User: The target is a metal ABC transporter ATPase from an unclassified Paraburkholderia.

Target sequence: MQIVYLGFAGTSQIEAEAASQLVRLERFSRSIAGCDLVIESVHAALPDHRANMPPGDARGRLFEARLDLIMRSGELVPIKRCVDANAQAAIQAAFNSAEEQLACNPVRSRS

Starting nanobody, numbered sequentially: QVQLQESGGGLVQPGGSLRLSCAASGTDVRYNAMGWYRQAPGKERELVASITSSGYTNYAESVEGRFTISRDNVKNTLYLQMNSLKPEDTAMYYCRDLYYDSWGQGTQVTVSS

The two are predicted to dock like this:
Amino acid sequence: MQIVYLGFAGTSQIEAEAASQLVRLERFSRSIAGCDLVIESVHAALPDHRANMPPGDARGRLFEARLDLIMRSGELVPIKRCVDANAQAAIQAAFNSAEEQLACNPVRSRS
Amino acid sequence: QVQLQESGGGLVQPGGSLRLSCAASGTDVRYNAMGWYRQAPGKERELVASITSSGYTNYAESVEGRFTISRDNVKNTLYLQMNSLKPEDTAMYYCRDLYYDSWGQGTQVTVSS
């Protein structure tokens, strides 16, 4: 798994969380070739004031986790983006969604 | 609403080159997984090239080494550079935003002497 950080520096805690969450996908290894994770620092305070945005940290900073599954068929499956004031929580939510999607729809290769 | 408009197709001789463009609106090509697909007459649509949110690229075996997917964040445009074109590359080519599952209308590529 490759992890890309945008707008902030990654930490060993974030790396450890991503590695821990990746273990949950091992049971799907016959359909998944890999995944890519992007964590981006974003600002909650920007002007839309959307009612459903999670609250930011004290600086108004949020983290968006973007998880793309790379299927053995060659297809990409992007996972619903997850945003949280805590980067590790955003990662966990993205992998929760990936596991749910893979469990509910076991078709992983198209022939 | 996502809108994708392909361009750059046409008639070209074997061994020639074309660059396809996919101008996007309602989406940000920098952040979304994107792909190029093609469909020859009587065949199923197939993946040609894809790019993940992180920028990792993948290619169909039949085009690897000849085609290059890329994007221009300023123009909000996805590209497919096609080199060393062969008659079997003849198809309608489609741009797809994989996050929103949206398709362009396609651009025809015809490789013939």
């Amino acid at each position: 798994m490759q992890i890309v950080y945008l707008g902030f520096a990654g930490t060993s805690q974030i790396e450890a969380e991503a590695a821990s969450q990746l273990v949950r996908l091992e049971r799907f290894s016959r359909s998944i070739a890999g995944c890519d994770l992007v964590i981006e620092s974003v600002h909650a305070a920007l002007p839309d004031h959307r009612a459903n945005m999670p609250p930011g940290d004290a600086r108004g900073r949020l983290f968006e986790a973007r998880l793309d599954l790379i299927m053995r068929s060659g297809e990409l499956v992007p996972i619903k983006r997850c945003v949280d004031a805590n980067a590790q929580a955003a990662i966990q939510a993205a992998f929760n969604s990936a596991e749910e999607q893979l469990a509910c729809n076991p078709v992983r290769s198209r022939s | 609403q996502v809108q994708l408009q392909e361009s750059g197709g046409g008639l070209v001789q074997p061994g020639g080159s074309l660059r396809l463009s996919c101008a996007a609106s309602g989406t940000d090509v920098r952040y979304n997984a994107m792909g190029w697909y093609r469909q020859a007459p009587g065949k199923e649509r197939e993946l040609v090239a894809s790019i993940t949110s992180s920028g990792y690229t993948n290619y169909a075996e039949s085009v690897e080494g000849r085609f290059t997917i890329s994007r221009d964040n300023v123009k909000n445009t996805l590209y497919l550079q096609m080199n060393s074109l062969k008659p079997e590359d003849t198809a309608m080519y489609y741009c797809r935003d994989l996050y929103y599952d949206s398709w362009g209308q396609g651009t025809q590529v015809t490789v013939s002497s």

Reply: All structures and binding changes here are computed predictions, not experimental observations.

User: What does L98W in the binder's CDR3 do?

Reply: It underperforms badly in silico. L98 rests against target L76 and P78, whereas the tryptophan variant cannot be placed reliably on the target. The larger ring may not fit in this setting. The starting design remains the baseline.

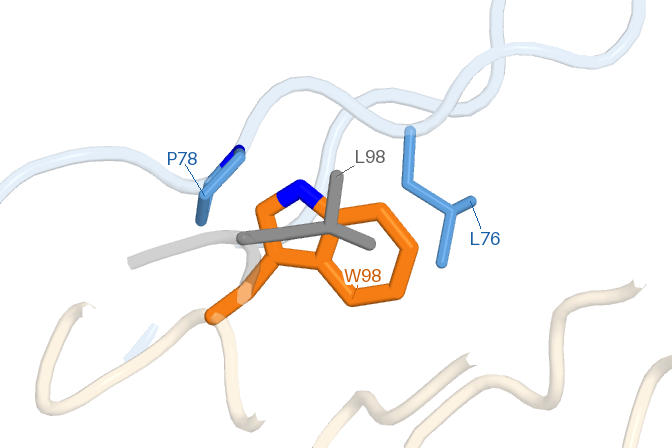
L98W beside target L76 and P78, with the old side chain gray, the new one orange and target residues blue. Here and below, any dashes link polar atoms that lie close in one sampled model; the text counts only contacts that most of the models share.

User: What about A33P in CDR1?

Reply: It comes out ahead in the prediction and becomes the baseline. Alanine only grazes target D68 and L76, while proline sits against D68 and P78. Its compact ring probably fills the space better and may stiffen the loop.

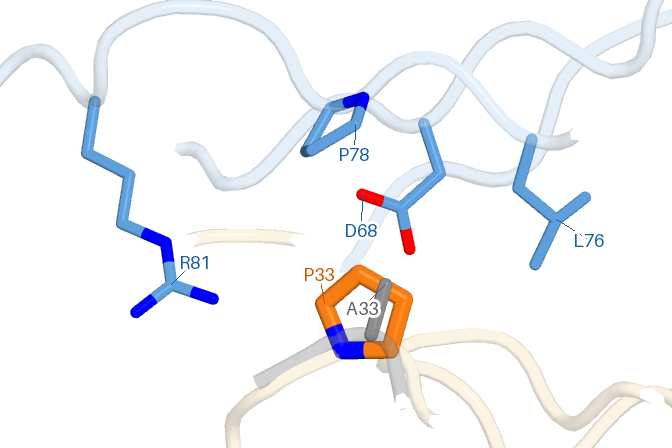
A33P with target D68, L76, P78 and R81.

User: How does S54N in CDR2 fare?

Reply: It ranks far worse. S54 lies against target V4 and hydrogen-bonds to D36, but asparagine yields no dependable binding pose. Since it can also form hydrogen bonds, size is the likelier problem.

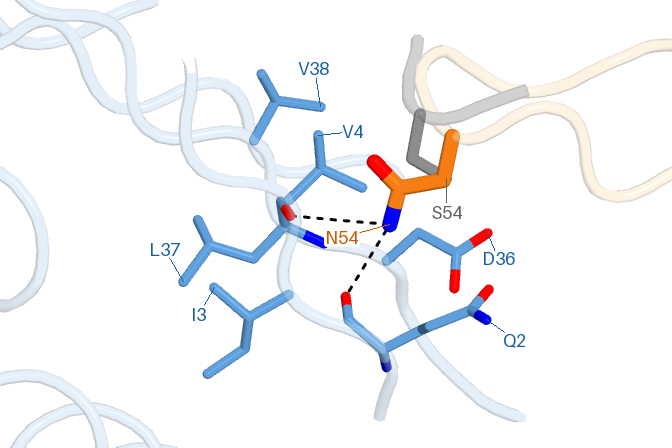
S54N with target Q2, I3, V4, D36, L37 and V38.

User: And S54R?

Reply: This is expected to be a much weaker binder. Arginine could in principle replace serine's hydrogen bond to target D36 with a salt bridge, yet no convincing complex emerges. That again suggests limited room, and S54 stays.

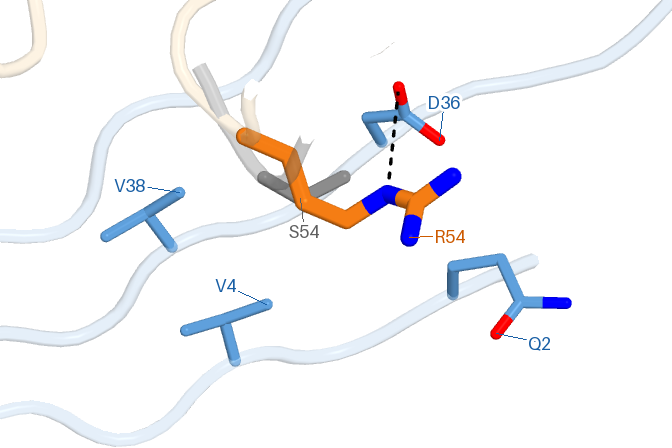
S54R with target Q2, V4, D36 and V38.

User: What happens with T52E, S54G and R96Q together?

Reply: They come out far behind in the prediction. In the baseline, T52 and S54 both hydrogen-bond to target D36, and R96 in CDR3 just brushes target E75. The variant has no reliable pose. Glutamate might repel D36, but this round cannot separate the mutations.

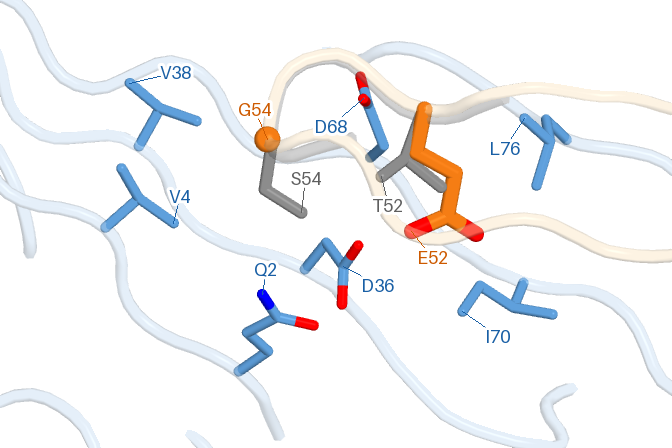
T52E and S54G, laid onto the earlier design's pose, near target D36, D68 and L76.

User: How about L98H with Y99E in CDR3?

Reply: The pair is predicted to diminish binding sharply. L98 contacts target L76, and Y99 lies against P78 and R81; after the change, the binder's placement is uncertain. More polar side chains may suit this largely hydrophobic patch poorly, though either mutation could be responsible.

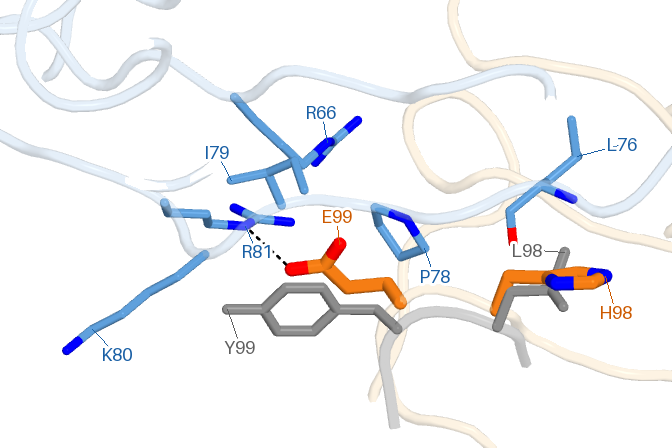
Y99E and L98H near target L76, P78 and R81.

User: What do S54M and N58D do in CDR2?

Reply: They rank far worse, with no trustworthy pose. Methionine removes the serine hydroxyl near target D36 and adds bulk by V4, while aspartate adds charge where N58 only skims target I70 and L76. Crowding at 54 would fit the earlier rounds, but N58D may contribute.

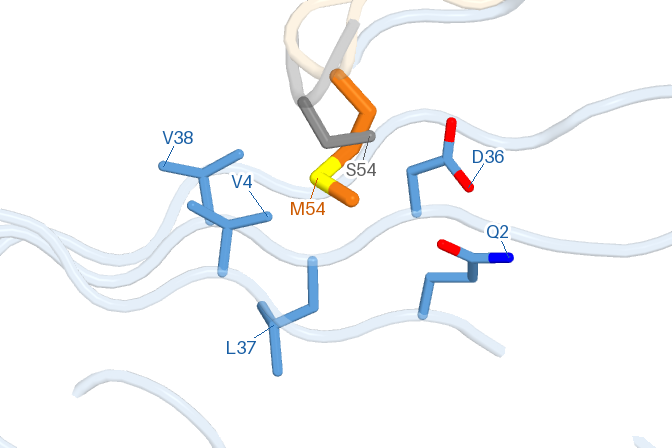
S54M with target Q2, V4, D36, L37 and V38.

User: And the combination of Y31F, T52Y and L98N?

Reply: It underperforms heavily in silico. Binder Y31 in CDR1 contacts target R66 and R81, T52 contacts D36 and L76, and L98 also touches L76. The variant does not settle into a credible complex. Bulk at 52 or polarity at 98 could explain that, but no mutation is isolated.

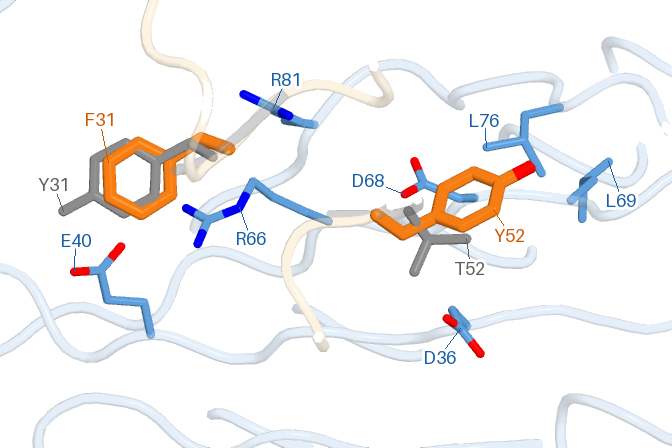
T52Y and Y31F, laid onto the earlier design's pose, near target D36, R66, L76 and R81.

User: What does S53M in CDR2 do?

Reply: A much weaker binder is expected. S53 hydrogen-bonds to target D68 through both its backbone and its side chain. Methionine lacks the hydroxyl and leaves no reliable pose, so a small hydrogen-bond donor seems to suit this carboxylate. The baseline still carries only A33P.

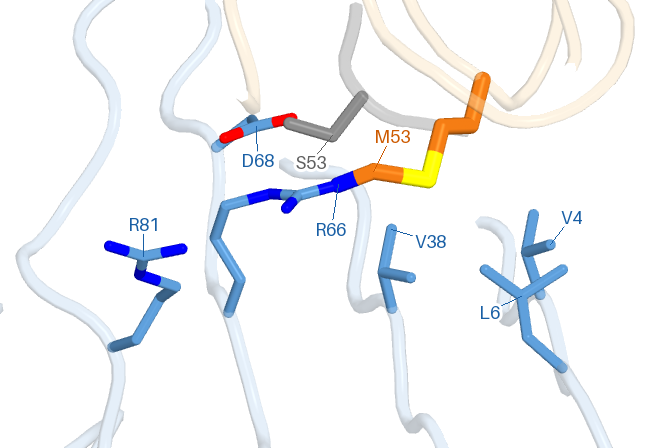
S53M near target V38, R66 and D68.

User: How does N58T fare together with L98W?

Reply: The pair outperforms the baseline in silico, and both mutations are kept. Where leucine touched only target L76, W98 spreads over E75, L76 and P78 and hydrogen-bonds to the L76 backbone. T58, like the asparagine before it, makes only glancing contact.

Nearby, binder P33 gains contact with target L76, and binder S50 bonds to the backbone of target G74. Binder Y31 loses its contacts with target R66 and R81, and binder Y37 no longer packs against target E75.

L98W alone ranked far worse on the starting design, so its effect appears to depend on context. P33, T58 or both may let the ring fit.

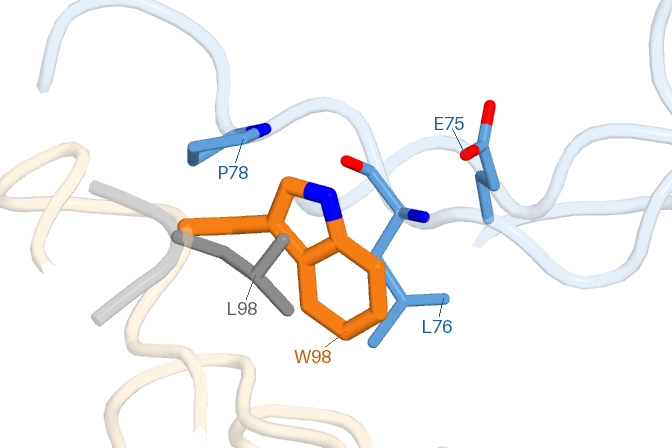
L98W with target E75, L76 and P78.

User: What about T52S?

Reply: It ranks far worse, so T52 stays. Serine keeps the hydrogen bond to target D36 and the contact with L76, but loses threonine's packing against D36 and I70. Binder S54 also loses touch with target V4. New contacts from binder T58 to target G74 and binder Y99 to target R81 apparently do not compensate. Threonine's methyl group seems important to the fit.

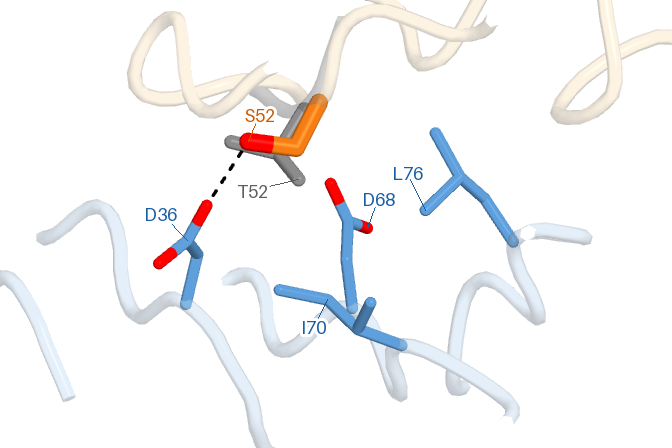
T52S with target D36, D68, I70 and L76.

User: What comes of D28T, Y56L and T58Y?

Reply: Together they are predicted to boost binding, and they form the new baseline. In CDR2, Y58 reaches further than threonine, lying against target S73 and G74 and hydrogen-bonding to the S73 backbone. Position 56 trades target I70 for Q2. Position 28 in CDR1 has no lasting target contact before or after.

Binder R30 also gains a salt bridge to target E40 and a backbone hydrogen bond to R66, though it comes close to that arginine's positive charge. This round alone cannot assign the credit.

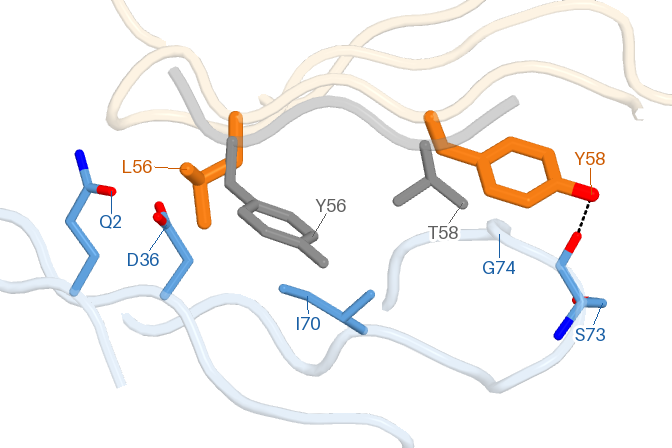
Y56L and T58Y with target Q2, D36, I70, S73 and G74.

User: How do N32K, T52D and Y58F do?

Reply: They fall far behind in the prediction, and no dependable pose remains. In the baseline, N32 in CDR1 hydrogen-bonds to target R81, T52 to D36, and Y58 to the S73 backbone. The mutations put like charges near R81 and D36 and remove the tyrosine hydroxyl, any of which could hurt.

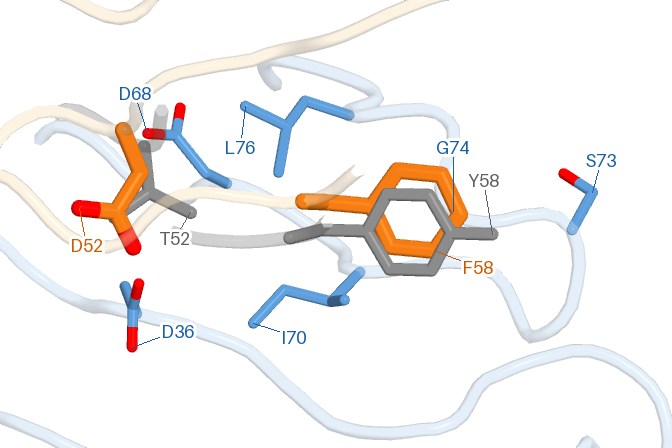
T52D and Y58F near target D36, I70, S73 and G74.

User: What if L56Y restores the tyrosine?

Reply: It ranks about the same, and L56 stays. Leucine contacts target Q2 and tyrosine contacts I70, apparently to similar effect. The preceding gain therefore probably owes more to T58Y or D28T, and only Y58 of those two visibly engages the target.

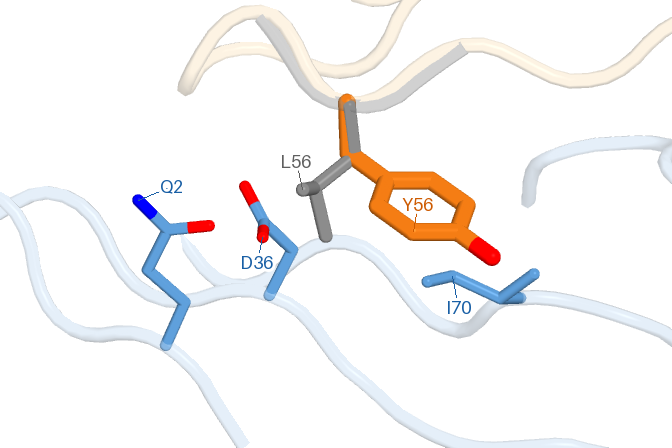
L56Y with target Q2, D36 and I70.

User: And Y31F, N32Y and T52A together?

Reply: They are predicted to diminish binding greatly. A52 still touches target L76 but loses D36 and I70. F31 gives up tyrosine's contact with target L6 and merely grazes R66, while Y32 brushes target R81 without asparagine's hydrogen bond.

Binder R30 and S54 also lose backbone bonds to target R66 and D36, respectively, and binder S50 loses target L76. The losses at 52 resemble those with T52S, but the CDR1 mutations may share the blame.

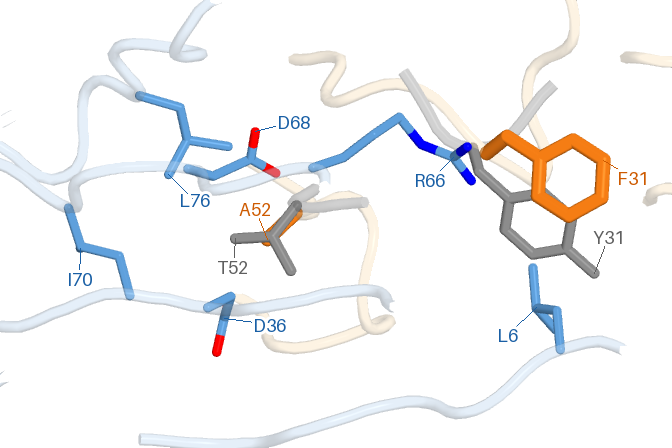
T52A and Y31F near target L6, D36, R66, I70 and L76.

User: What does S54G do by itself?

Reply: It comes out ahead in the prediction and joins the baseline. Glycine gives up serine's contact with target V4 and its side-chain bond to D36, but keeps the backbone bond to D36 and adds one to Q2. Binder L56 gains contact with target D36, and binder Y31 gains a backbone bond to target R66.

Removing the side chain may let the loop sit closer to the target's strands, consistent with the poor ranking of larger residues here. The earlier variant containing S54G may have suffered from T52E, R96Q or its different background.

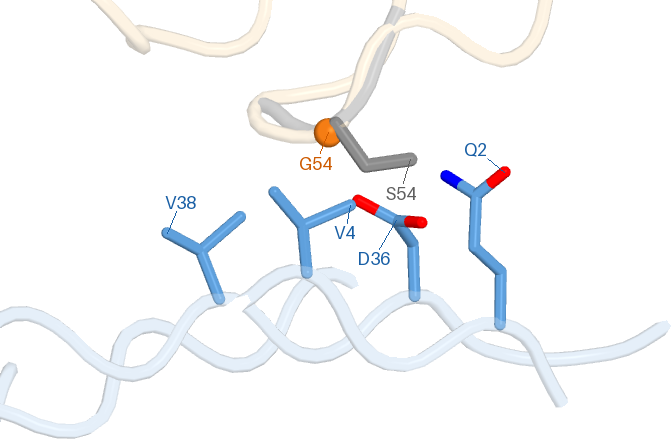
S54G with target Q2, V4, D36 and V38.

User: How does P33N fare?

Reply: It underperforms by a wide margin in silico. P33 nestles against target D68, L76 and P78, whereas asparagine gives no credible pose. A polar, more flexible residue probably suits this partly hydrophobic spot poorly.

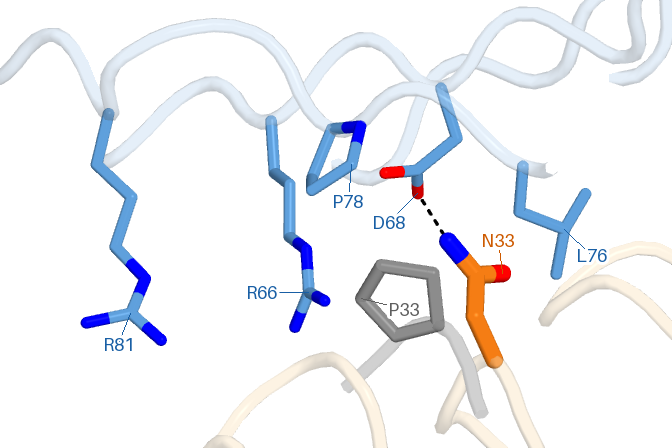
P33N with target R66, D68, L76, P78 and R81.

User: And P33M?

Reply: It ranks far worse, so P33 stays. Methionine is hydrophobic, yet the fit against target D68, L76 and P78 gives way to an uncertain placement. With alanine tolerated and proline preferred, the position appears to need a compact residue.

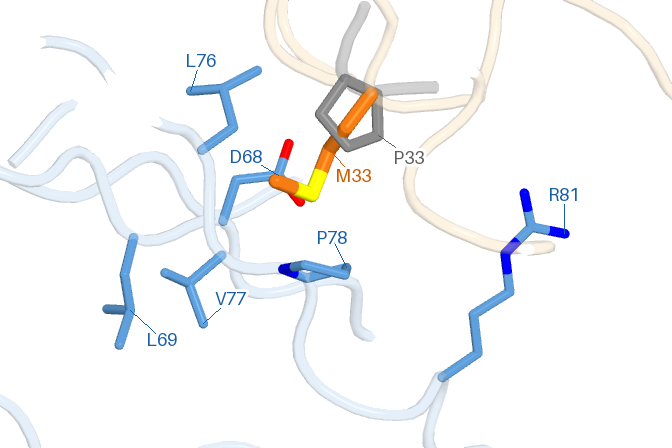
P33M near target D68, L76 and P78.

User: Which design is best overall?

Reply: The baseline carrying D28T, A33P, S54G, Y56L, N58Y and L98W. It ranks far better than the start, and its interface is predicted with confidence.

Final sequence: QVQLQESGGGLVQPGGSLRLSCAASGTTVRYNPMGWYRQAPGKERELVASITSGGLTYYAESVEGRFTISRDNVKNTLYLQMNSLKPEDTAMYYCRDWYYDSWGQGTQVTVSS

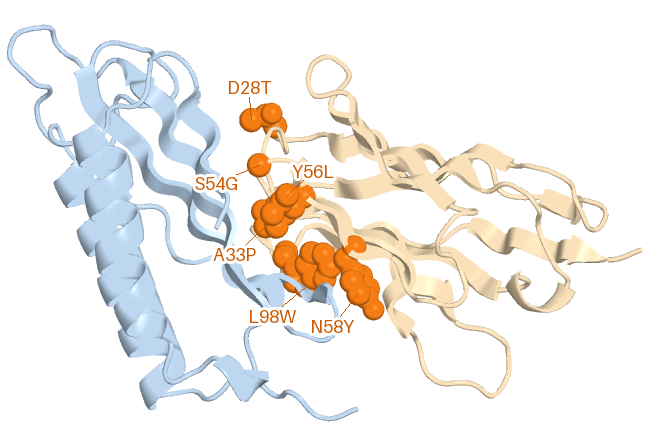
The final complex, with the target pale blue, the binder pale orange and side chains that differ from the start as orange spheres.

User: What does this target want from a binder?

Reply: The predictions favor small, close-fitting CDR2 residues against target D36 and D68: threonine at 52 for its hydroxyl and methyl, serine at 53, and glycine at 54 for backbone hydrogen bonds. Over target L76 and P78, they favor compact P33 and, in the right context, W98, with Y99 extending to target R81.

At the edges, binder Y58 reaches target S73 and G74, framework Y37 and L47 meet target E75, and CDR1 residues R30, Y31 and N32 engage target E40, R66 and R81. Their individual contributions are less certain. Position 56 accepts leucine or tyrosine.

The predictions argue against longer side chains at 33, 53 and 54, and against trimming T52. Acidic residues at 52 and polar ones at 98 also look unfavorable, though they appear only alongside other mutations.